A phenylalanine lay at the heart of the site, on a helix of U3 small nucleolar RNA-associated protein 23 from Nematocida. Around it were a largely polar loop, a valine-bearing strand and the basic N-terminal segment of the protein. A 64-residue helical minibinder was the starting point for exploring this surface.

Target sequence: MKAPRLKQIRRLVKNLERAGYRAPFNILADHEFLIAYHKSQMSLSFLEKLLNGKIRVSTTSCEYKRYTAAVKDKKLIGYVALKKCKHADEFRTLECLSEVVADNNPHHYFMAVAAKYARLKEEKKVPVIFIRSGVVCIETDPSLIKDIKEKEPEGLSSKEKERLEAMFNDTVC

Starting binder: SPVAQLKALIRELSAEARPHYRMSMAYAAEIEEYENGDDPEELMEFAQFLVEEFRRFLEERARQ

Backbone model:
């Protein structure tokens, strides 16, 4: 059985809440995600509905400059909080955002980044949000959500076990 | 039926939004394929959410 994307995203987020992620969800975005989101015509309320909770979207000074160089319309960026950084020009996006996320992601950031950076979910142990083929996708490292399985119910059929494993899916597109 | 009515409304709104709202196509297609879902209440919630989002988009576009 395949659930709608909304249901799958909400299941993933509920599992992350059990791991300490809480609304308002902290979303740290790069300029490429913000440009793609702007072009998608989605409101930020749409993203809140997908995650089923209030969100707080932020970006760094580096990424803000890159976004405003590409997009003149300030409708979206006006709702994005600025985290000032002091990086020189040409500082790499991943290194800049990694400094904000810090080791082990203590502030429970989602990283909303270009799809090419989705591998960060494994390297940084962070949930990653990106846009692919016109839809919002969320990926996370399995270790962030696997603790829920430690109390598996006795007597489940093979189909029931498959359904439980689908509930802990670490990728939703 | 209520589901059929929402599907028809989503078809109309997504068709009007499609030239300018990239994600409308993907989510509208998902609703059309949701015939044998296990949870009709979640389908209704999802469909209603899409209607609200498509209407918001069309209203904002009309003001521009």
């Amino acid at each position: 059985m395949k659930a709608p994307r909304l249901k799958q995203i909400r299941r993933l987020v509920k599992n992350l809440e059990r791991a300490g992620y809480r609304a308002p969800f902290n979303i740290l975005a790069d300029h490429e995600f913000l440009i793609a989101y702007h072009k998608s015509q989605m409101s930020l309320s749409f993203l809140e509905k997908l995650l089923n909770g209030k969100i707080r979207v932020s970006t760094t000074s580096c990424e803000y400059k890159r976004y405003t160089a590409a997009v003149k319309d300030k409708k979206l960026i006006g709702y994005v909080a600025l985290k000032k950084c002091k990086h020189a020009d040409e500082f790499r996006t991943l290194e800049c955002l990694s400094e904000v996320v810090a080791d082990n992601n203590p502030h429970h950031y989602f990283m909303a980044v270009a799809a090419k950076y989705a591998r960060l979910k494994e390297e940084k142990k962070v949930p990653v949000i990106f846009i692919r083929s016109g839809v919002v996708c969320i990926e996370t490292d399995p270790s962030l959500i696997k603790d829920i399985k430690e109390k598996e119910p006795e007597g489940l059929s093979s189909k029931e076990k498959e359904r439980l494993e689908a509930m802990f899916n670490d990728t939703v597109c | 039926s209520p589901v059929a009515q929402l599907k028809a409304l989503i078809r109309e709104l997504s068709a009007e939004a499609r030239p300018h709202y990239r994600m409308s196509m993907a989510y509208a297609a998902e609703i059309e394929e949701y015939e044998n879902g296990d949870d009709p209440e979640e389908l209704m919630e999802f469909a209603q959410f899409l209607v609200e989002e498509f209407r918001r988009f069309l209203e904002e576009r009309a003001r521009q």

Every effect described here rested on a computed assessment of a predicted interface, so neither structures nor outcomes were measured.

In the starting model, that phenylalanine, target Phe46, was met by Tyr27 from the binder's third helix and by Phe49 and Glu53 from its fourth. On one side, binder Met23 lay between target Ser40 and Met42 and the stretch from Gly134 to Val136. On the other, binder Glu30, Glu42 and Glu45 formed salt bridges with target Arg5, Lys7 and Arg10, respectively. Each trial mutated the current lead, meaning the best binder up to that point.

## Trial 1: Tyr27Phe

Tyr27Phe removed the hydroxyl from a ring that rested against target Arg5, Phe46 and Val135. Predicted binding was reduced, and the variant could not be placed reliably on the target. Since the ring was preserved, the hydroxyl probably mattered, perhaps as a hydrogen-bonding group at the rim of a nonpolar patch.

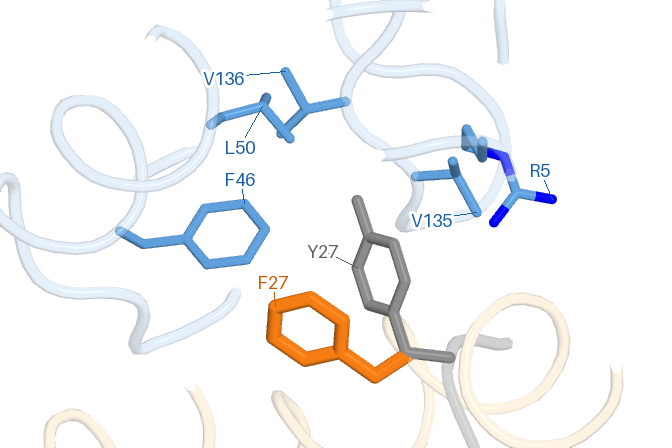
Tyr27Phe near target Arg5, Phe46, Leu50, Val135 and Val136, with the old side chain gray, the new one orange and target residues blue. Here and below, any dashes link polar atoms that lie close in one sampled model; the text goes by what most predictions agree on, which may be fewer bonds.

## Trial 2: Pro19Glu

Pro19Glu replaced a proline in the second helix that had no stable contact with the target. The modelled interaction got stronger, and the variant became the current lead. The glutamate lay against target Lys39, while binder Tyr27 reached target Leu50 and binder Glu42 took over from Glu45 the salt bridge to target Arg10. An acid near a lysine may have helped, as may freeing the helix of a proline.

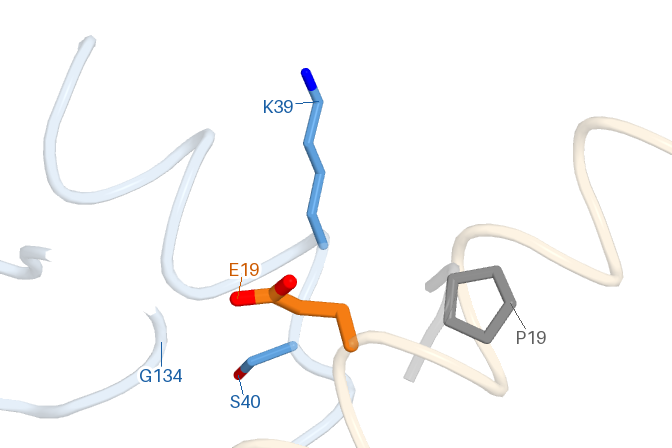
Pro19Glu near target Lys39, Ser40 and Gly134, with the old binder superimposed on the new pose.

## Trial 3: Ala17Ser

Ala17Ser added a hydroxyl to another second-helix residue without a regular target partner. Predicted binding was weaker, and no dependable arrangement of the complex emerged. The contacts offered no explanation, although serine generally supports a helix less well than alanine.

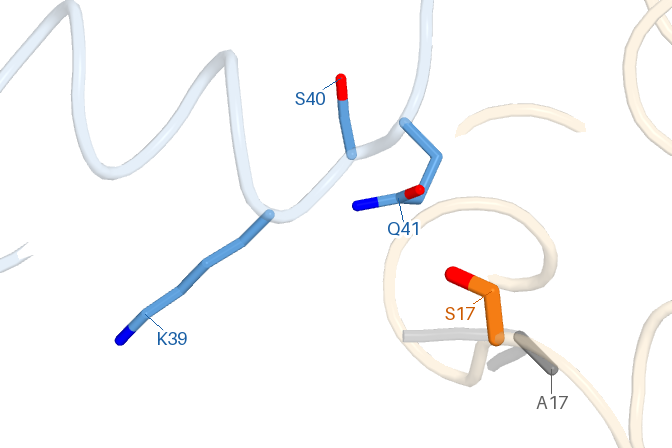
Ala17Ser with target Lys39, Ser40 and Gln41.

## Trial 4: Phe57Val

In the fourth helix, Phe57Val exchanged a ring lying on target Gln41 for a small branched side chain. This variant was predicted to bind more weakly, and its position on the target was uncertain. With the neighboring residues as they stood, valine may have left too much space unfilled.

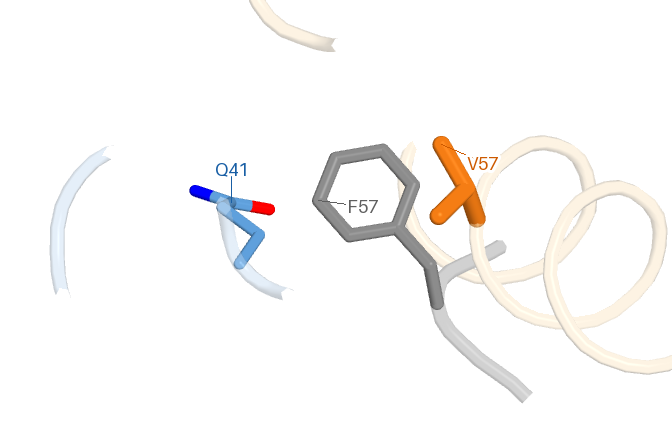
Phe57Val beside target Gln41.

## Trial 5: Ser24Val + Phe57Val

Ser24Val + Phe57Val combined the same replacement opposite target Gln41 with mutation of a third-helix serine that only grazed target Met42. Predicted binding was greatly improved, and both mutations passed into the current lead.

Binder Val24 packed against target Met42, and binder Val57 kept the contact with target Gln41. Met42 also gained binder Glu53 as a neighbor while losing binder Met23. Because Phe57Val alone had been unfavorable, the difference pointed to Ser24Val, which plausibly gave the methionine a better nonpolar partner. Whether Val57 helped in this setting or was merely tolerated remained unknown.

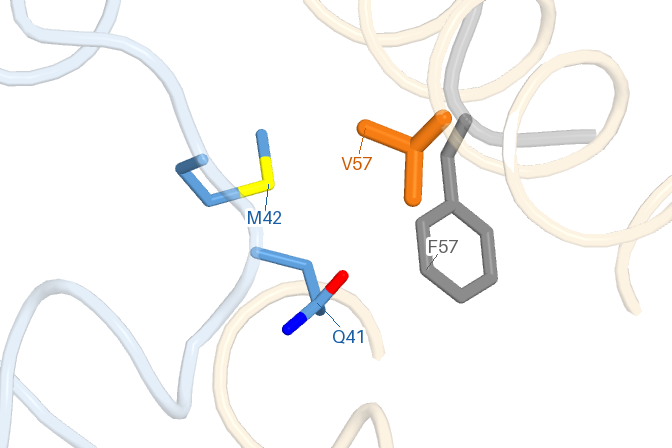
Phe57Val in the double mutant, with target Gln41 and Met42.

## Trial 6: Ala17Ser + His20Phe

Ala17Ser + His20Phe altered the second helix, where the alanine had no lasting target contact and the histidine brushed target Lys39 and Gln41. The modelled interface deteriorated sharply. The new ring covered target Ser40, Gln41 and Met42, but binder Val24 lost target Met42 and binder Tyr21 lost target Gln41, which the new serine scarcely reached. The phenylalanine may have displaced more useful packing, though Ala17Ser had already been unfavorable alone and could have shared responsibility.

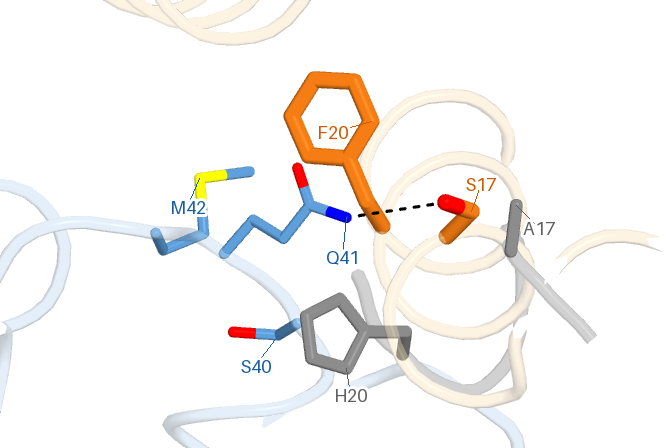
Ala17Ser + His20Phe near target Ser40, Gln41 and Met42, with the old binder superimposed on the new pose.

## Trial 7: Lys7Arg

Lys7Arg exchanged one basic residue for another in the binder's first helix, away from the target. The variant was predicted to bind more tightly and was adopted as the current lead. Arginine likewise made no consistent target contact, so the interface did not account for the gain. An effect on the binder's own fold was one possibility.

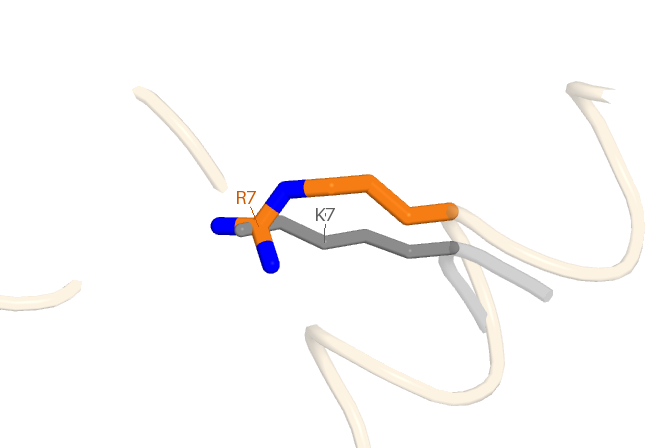
Lys7Arg in the binder, with no target residue near enough to be drawn.

## Trial 8: Asp38Trp

Asp38Trp put a large aromatic group in the loop between the third and fourth helices, where aspartate had lightly touched target Met1 and Lys7. Predicted binding was much weaker. Tryptophan settled on target Pro4, but hydrogen bonds from binder Tyr34 to the backbone of target Lys2 and from the backbone of binder Asp39 to target Lys7 disappeared. The added packing apparently could not repay the loss of these bonds and of a negative charge beside a basic segment.

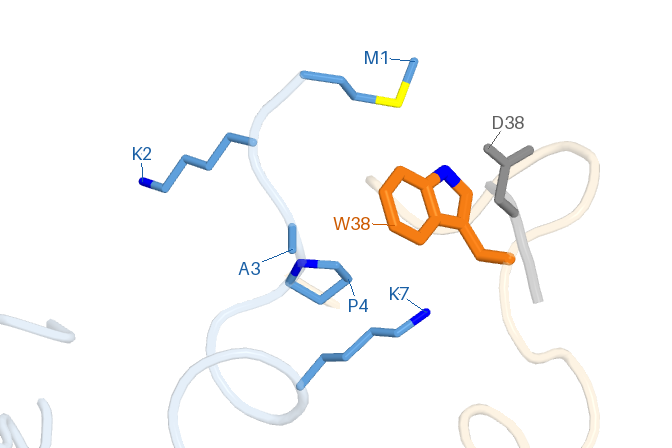
Asp38Trp with target Met1, Lys2, Ala3, Pro4 and Lys7.

## Trial 9: Glu16Val + His20Phe

Glu16Val + His20Phe made two second-helix positions nonpolar. The glutamate had no settled target partner, and the histidine only skimmed target Lys39 and Gln41. The modelled interaction got far weaker, with no trustworthy placement of the binder. His20Phe was common to this pair and that of trial 6, which cast suspicion on it, but it was never tested alone.

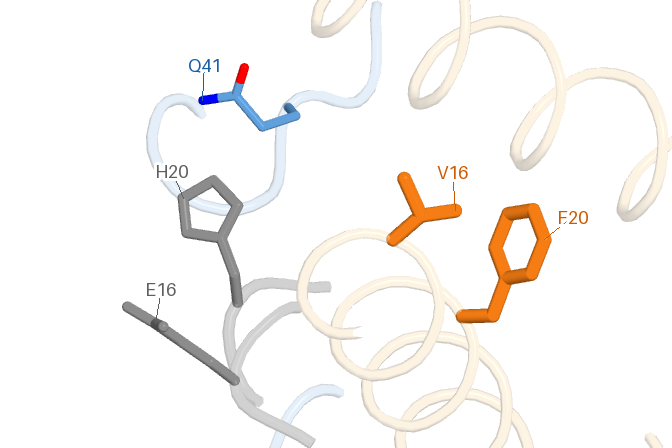
Glu16Val + His20Phe near target Gln41, with the variant superimposed on the earlier design's pose.

## Trial 10: Glu42Trp

Glu42Trp replaced the fourth-helix glutamate that lay against target Arg10 and formed a salt bridge with it. Predicted binding was greatly reduced. The indole packed against target Leu6 and Arg10, and binder Tyr27 and Glu30 also gained contact with that leucine. However, the salt bridge was gone, along with the two hydrogen bonds lost in trial 8 and the contact of binder Tyr27 with target Val135. Charge pairing seemed to suit this edge of the site better than bulk.

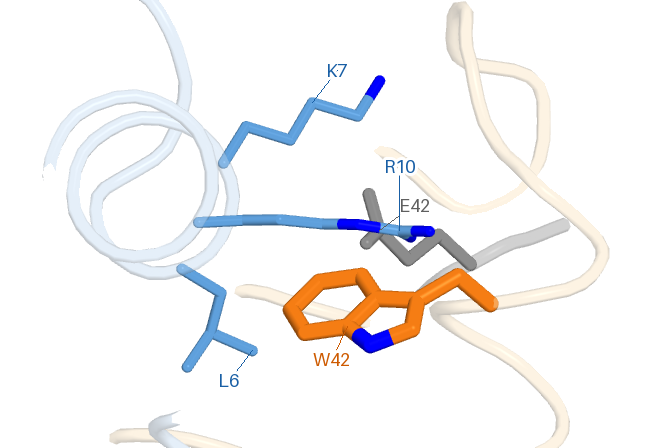
Glu42Trp with target Leu6, Lys7 and Arg10.

## Trial 11: Glu53Asp

Glu53Asp shortened a fourth-helix side chain that rested on target Met42 and hydrogen-bonded to both the backbone and the side chain of target Ser43. The variant was predicted to bind far more weakly. Aspartate hardly reached either residue, and a new hydrogen bond from binder Arg61 to target Gln41 did not compensate. With the charge conserved, the likely cause was reach: one methylene fewer left the carboxylate short of its partners.

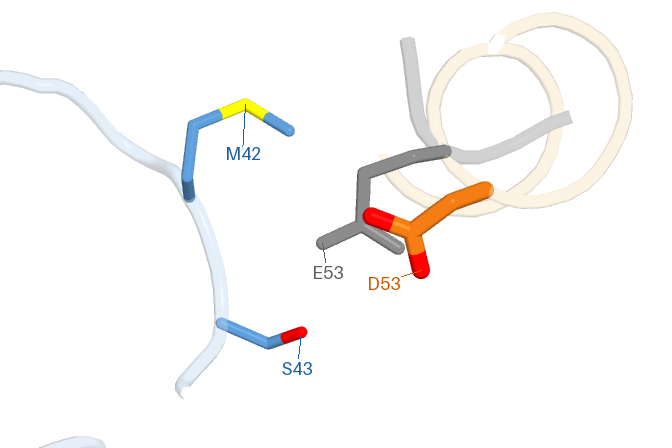
Glu53Asp beside target Met42 and Ser43.

## Trial 12: Met23Tyr + Tyr27Met

Met23Tyr + Tyr27Met swapped two residues a turn apart on the third helix. The methionine had contacted target Ser40, Phe46, Ile131, Gly134 and Val136. The tyrosine had lain against target Phe46, Leu50 and Val135 and hydrogen-bonded to the backbone of Val136.

The modelled interface deteriorated severely. Binder Tyr23 found target Met42, Phe46 and Gly134 to Val136, but binder Met27 made only glancing contact with target Arg5 and Leu50, and the backbone hydrogen bond was lost. The two side chains appeared not to be interchangeable, although their separate costs could not be assigned.

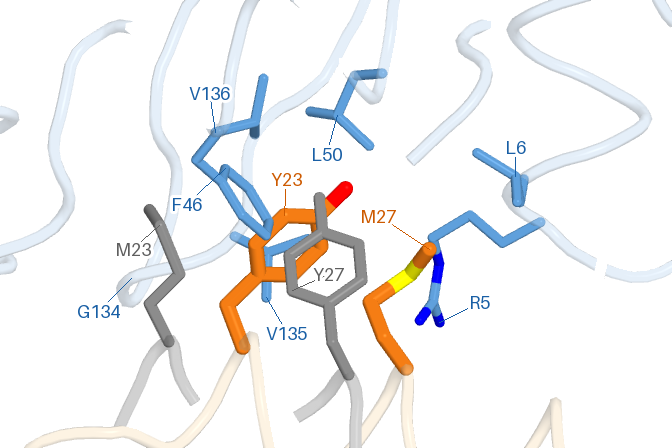
Met23Tyr + Tyr27Met with target Arg5, Leu6, Phe46, Leu50 and Gly134 to Val136.

## Trial 13: Phe46Val

Phe46Val changed the binder's own Phe46, which extended from the fourth helix to target Leu6, Phe46, Lys49 and Leu50. Predicted binding was far weaker, and the complex could not be modelled with confidence. Valine was probably too short to span a hydrophobic surface formed by two target helices.

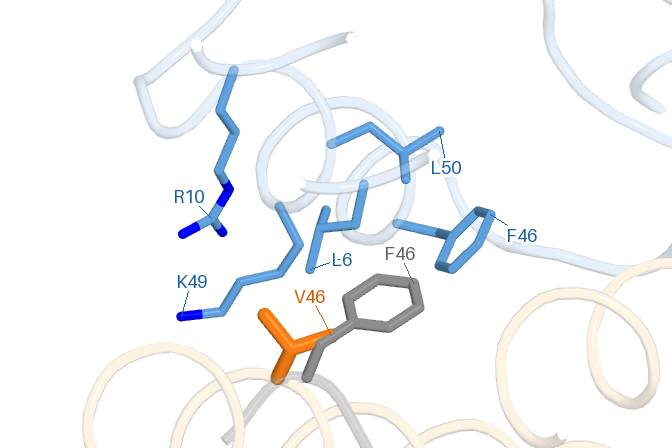
Binder Phe46Val with target Leu6, Arg10, Phe46, Lys49 and Leu50.

## Trial 14: Met23Val

Met23Val introduced a branched side chain where methionine had threaded among target Ser40, Phe46, Ile131, Gly134 and Val136. The modelled interaction got much weaker. Valine retained three of these partners but missed Ile131 and Val136, and binder Tyr27 lost target Val135. Methionine's length and flexibility were the likely means of reaching the target's strands.

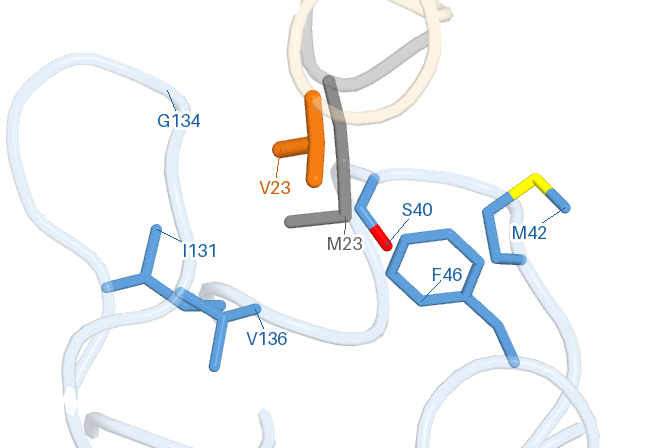
Met23Val with target Ser40, Met42, Phe46, Ile131, Gly134 and Val136.

## Trial 15: Glu45Lys

Glu45Lys reversed the charge of a fourth-helix residue in marginal contact with target Lys49. Predicted binding was essentially unchanged, and the current lead was retained. The lysine found no regular target partner. Having given up its salt bridge in trial 2, this position was presumably too peripheral for its charge to matter much.

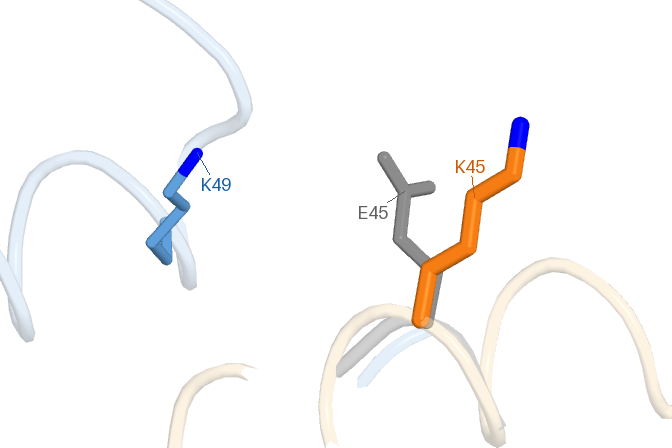
Glu45Lys near target Lys49.

## Trial 16: Glu42Tyr + Phe46Val

Glu42Tyr + Phe46Val replaced both the acid paired with target Arg10 and the ring set among target Leu6, Phe46, Lys49 and Leu50. Predicted binding was sharply reduced, leaving no reliable geometry to inspect. Phe46Val alone had caused a large loss, so the tyrosine's contribution could not be judged.

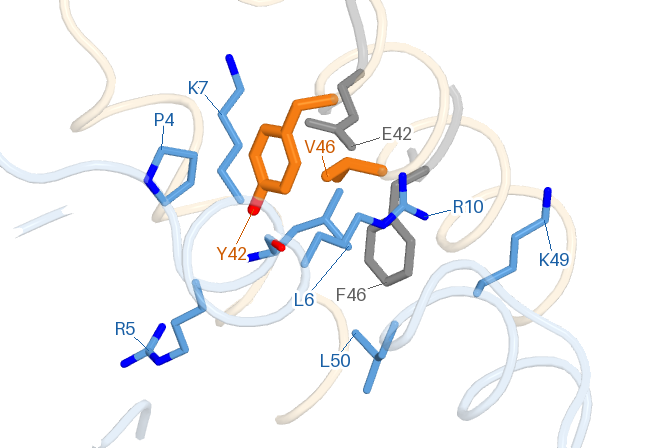
Glu42Tyr + Phe46Val near target Pro4 to Lys7, Arg10, Lys49 and Leu50, with the variant superimposed on the earlier design's pose.

## Trial 17: Tyr27Ser + Glu53Lys

Tyr27Ser + Glu53Lys changed the tyrosine that engaged target Phe46, Leu50, Val135 and Val136, and the glutamate that engaged target Met42 and Ser43. The double mutant was predicted to bind much more weakly, and its placement was unresolved. Either mutation could have been responsible, since serine cannot fill the space of a ring and lysine cannot accept hydrogen bonds as a carboxylate does.

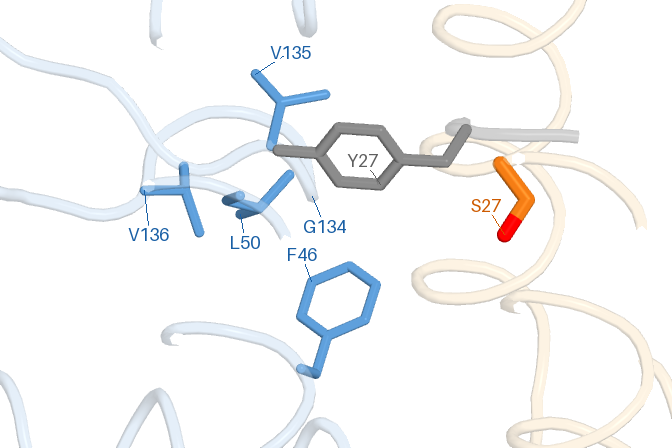
Tyr27Ser near target Phe46, Leu50 and Gly134 to Val136, with the variant superimposed on the earlier design's pose.

## What the predictions favored

The best design was that of trial 7, carrying Lys7Arg + Pro19Glu + Ser24Val + Phe57Val. Its interface was modelled with confidence, and its predicted binding was far stronger than that of the starting binder.

Final binder: SPVAQLRALIRELSAEAREHYRMVMAYAAEIEEYENGDDPEELMEFAQFLVEEFRRVLEERARQ

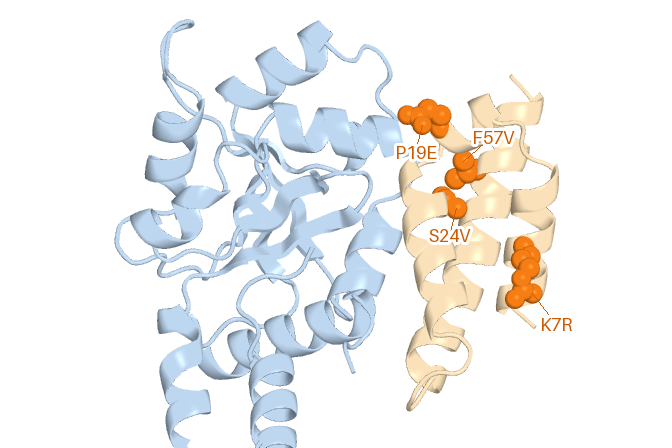
The whole final complex, with the target pale blue, the binder pale orange and the side chains that differ from the start as orange spheres.

The predictions favored a hydrophobic center built around target Phe46. The binder supplied it with an aromatic ring at position 46, a long, flexible methionine at 23, and a tyrosine at 27 that also hydrogen-bonded to the backbone of target Val136. Binder Phe49 and Leu50 completed this cluster but were not varied. Alongside it, a small nonpolar residue at binder position 24, tested together with valine at 57, suited target Met42.

Around the center, the models preferred precisely placed polar groups: a full-length glutamate at binder position 53 for target Ser43, an acid at 42 for target Arg10, and undisturbed hydrogen bonds from binder Tyr34 and Asp39 to the target's N-terminal segment. Binder Arg7 and Glu19 were also favored, although neither held a steady target contact in the final model.

The changes to avoid, by these predictions, were shorter side chains at binder positions 23, 46 and 53, loss of the hydroxyl at 27, serine at 17, tryptophan at 38 or 42, and possibly phenylalanine at 20. Large rings at the margins could make new contacts, but repeatedly did so in variants that lost established ones and were predicted to bind much more weakly.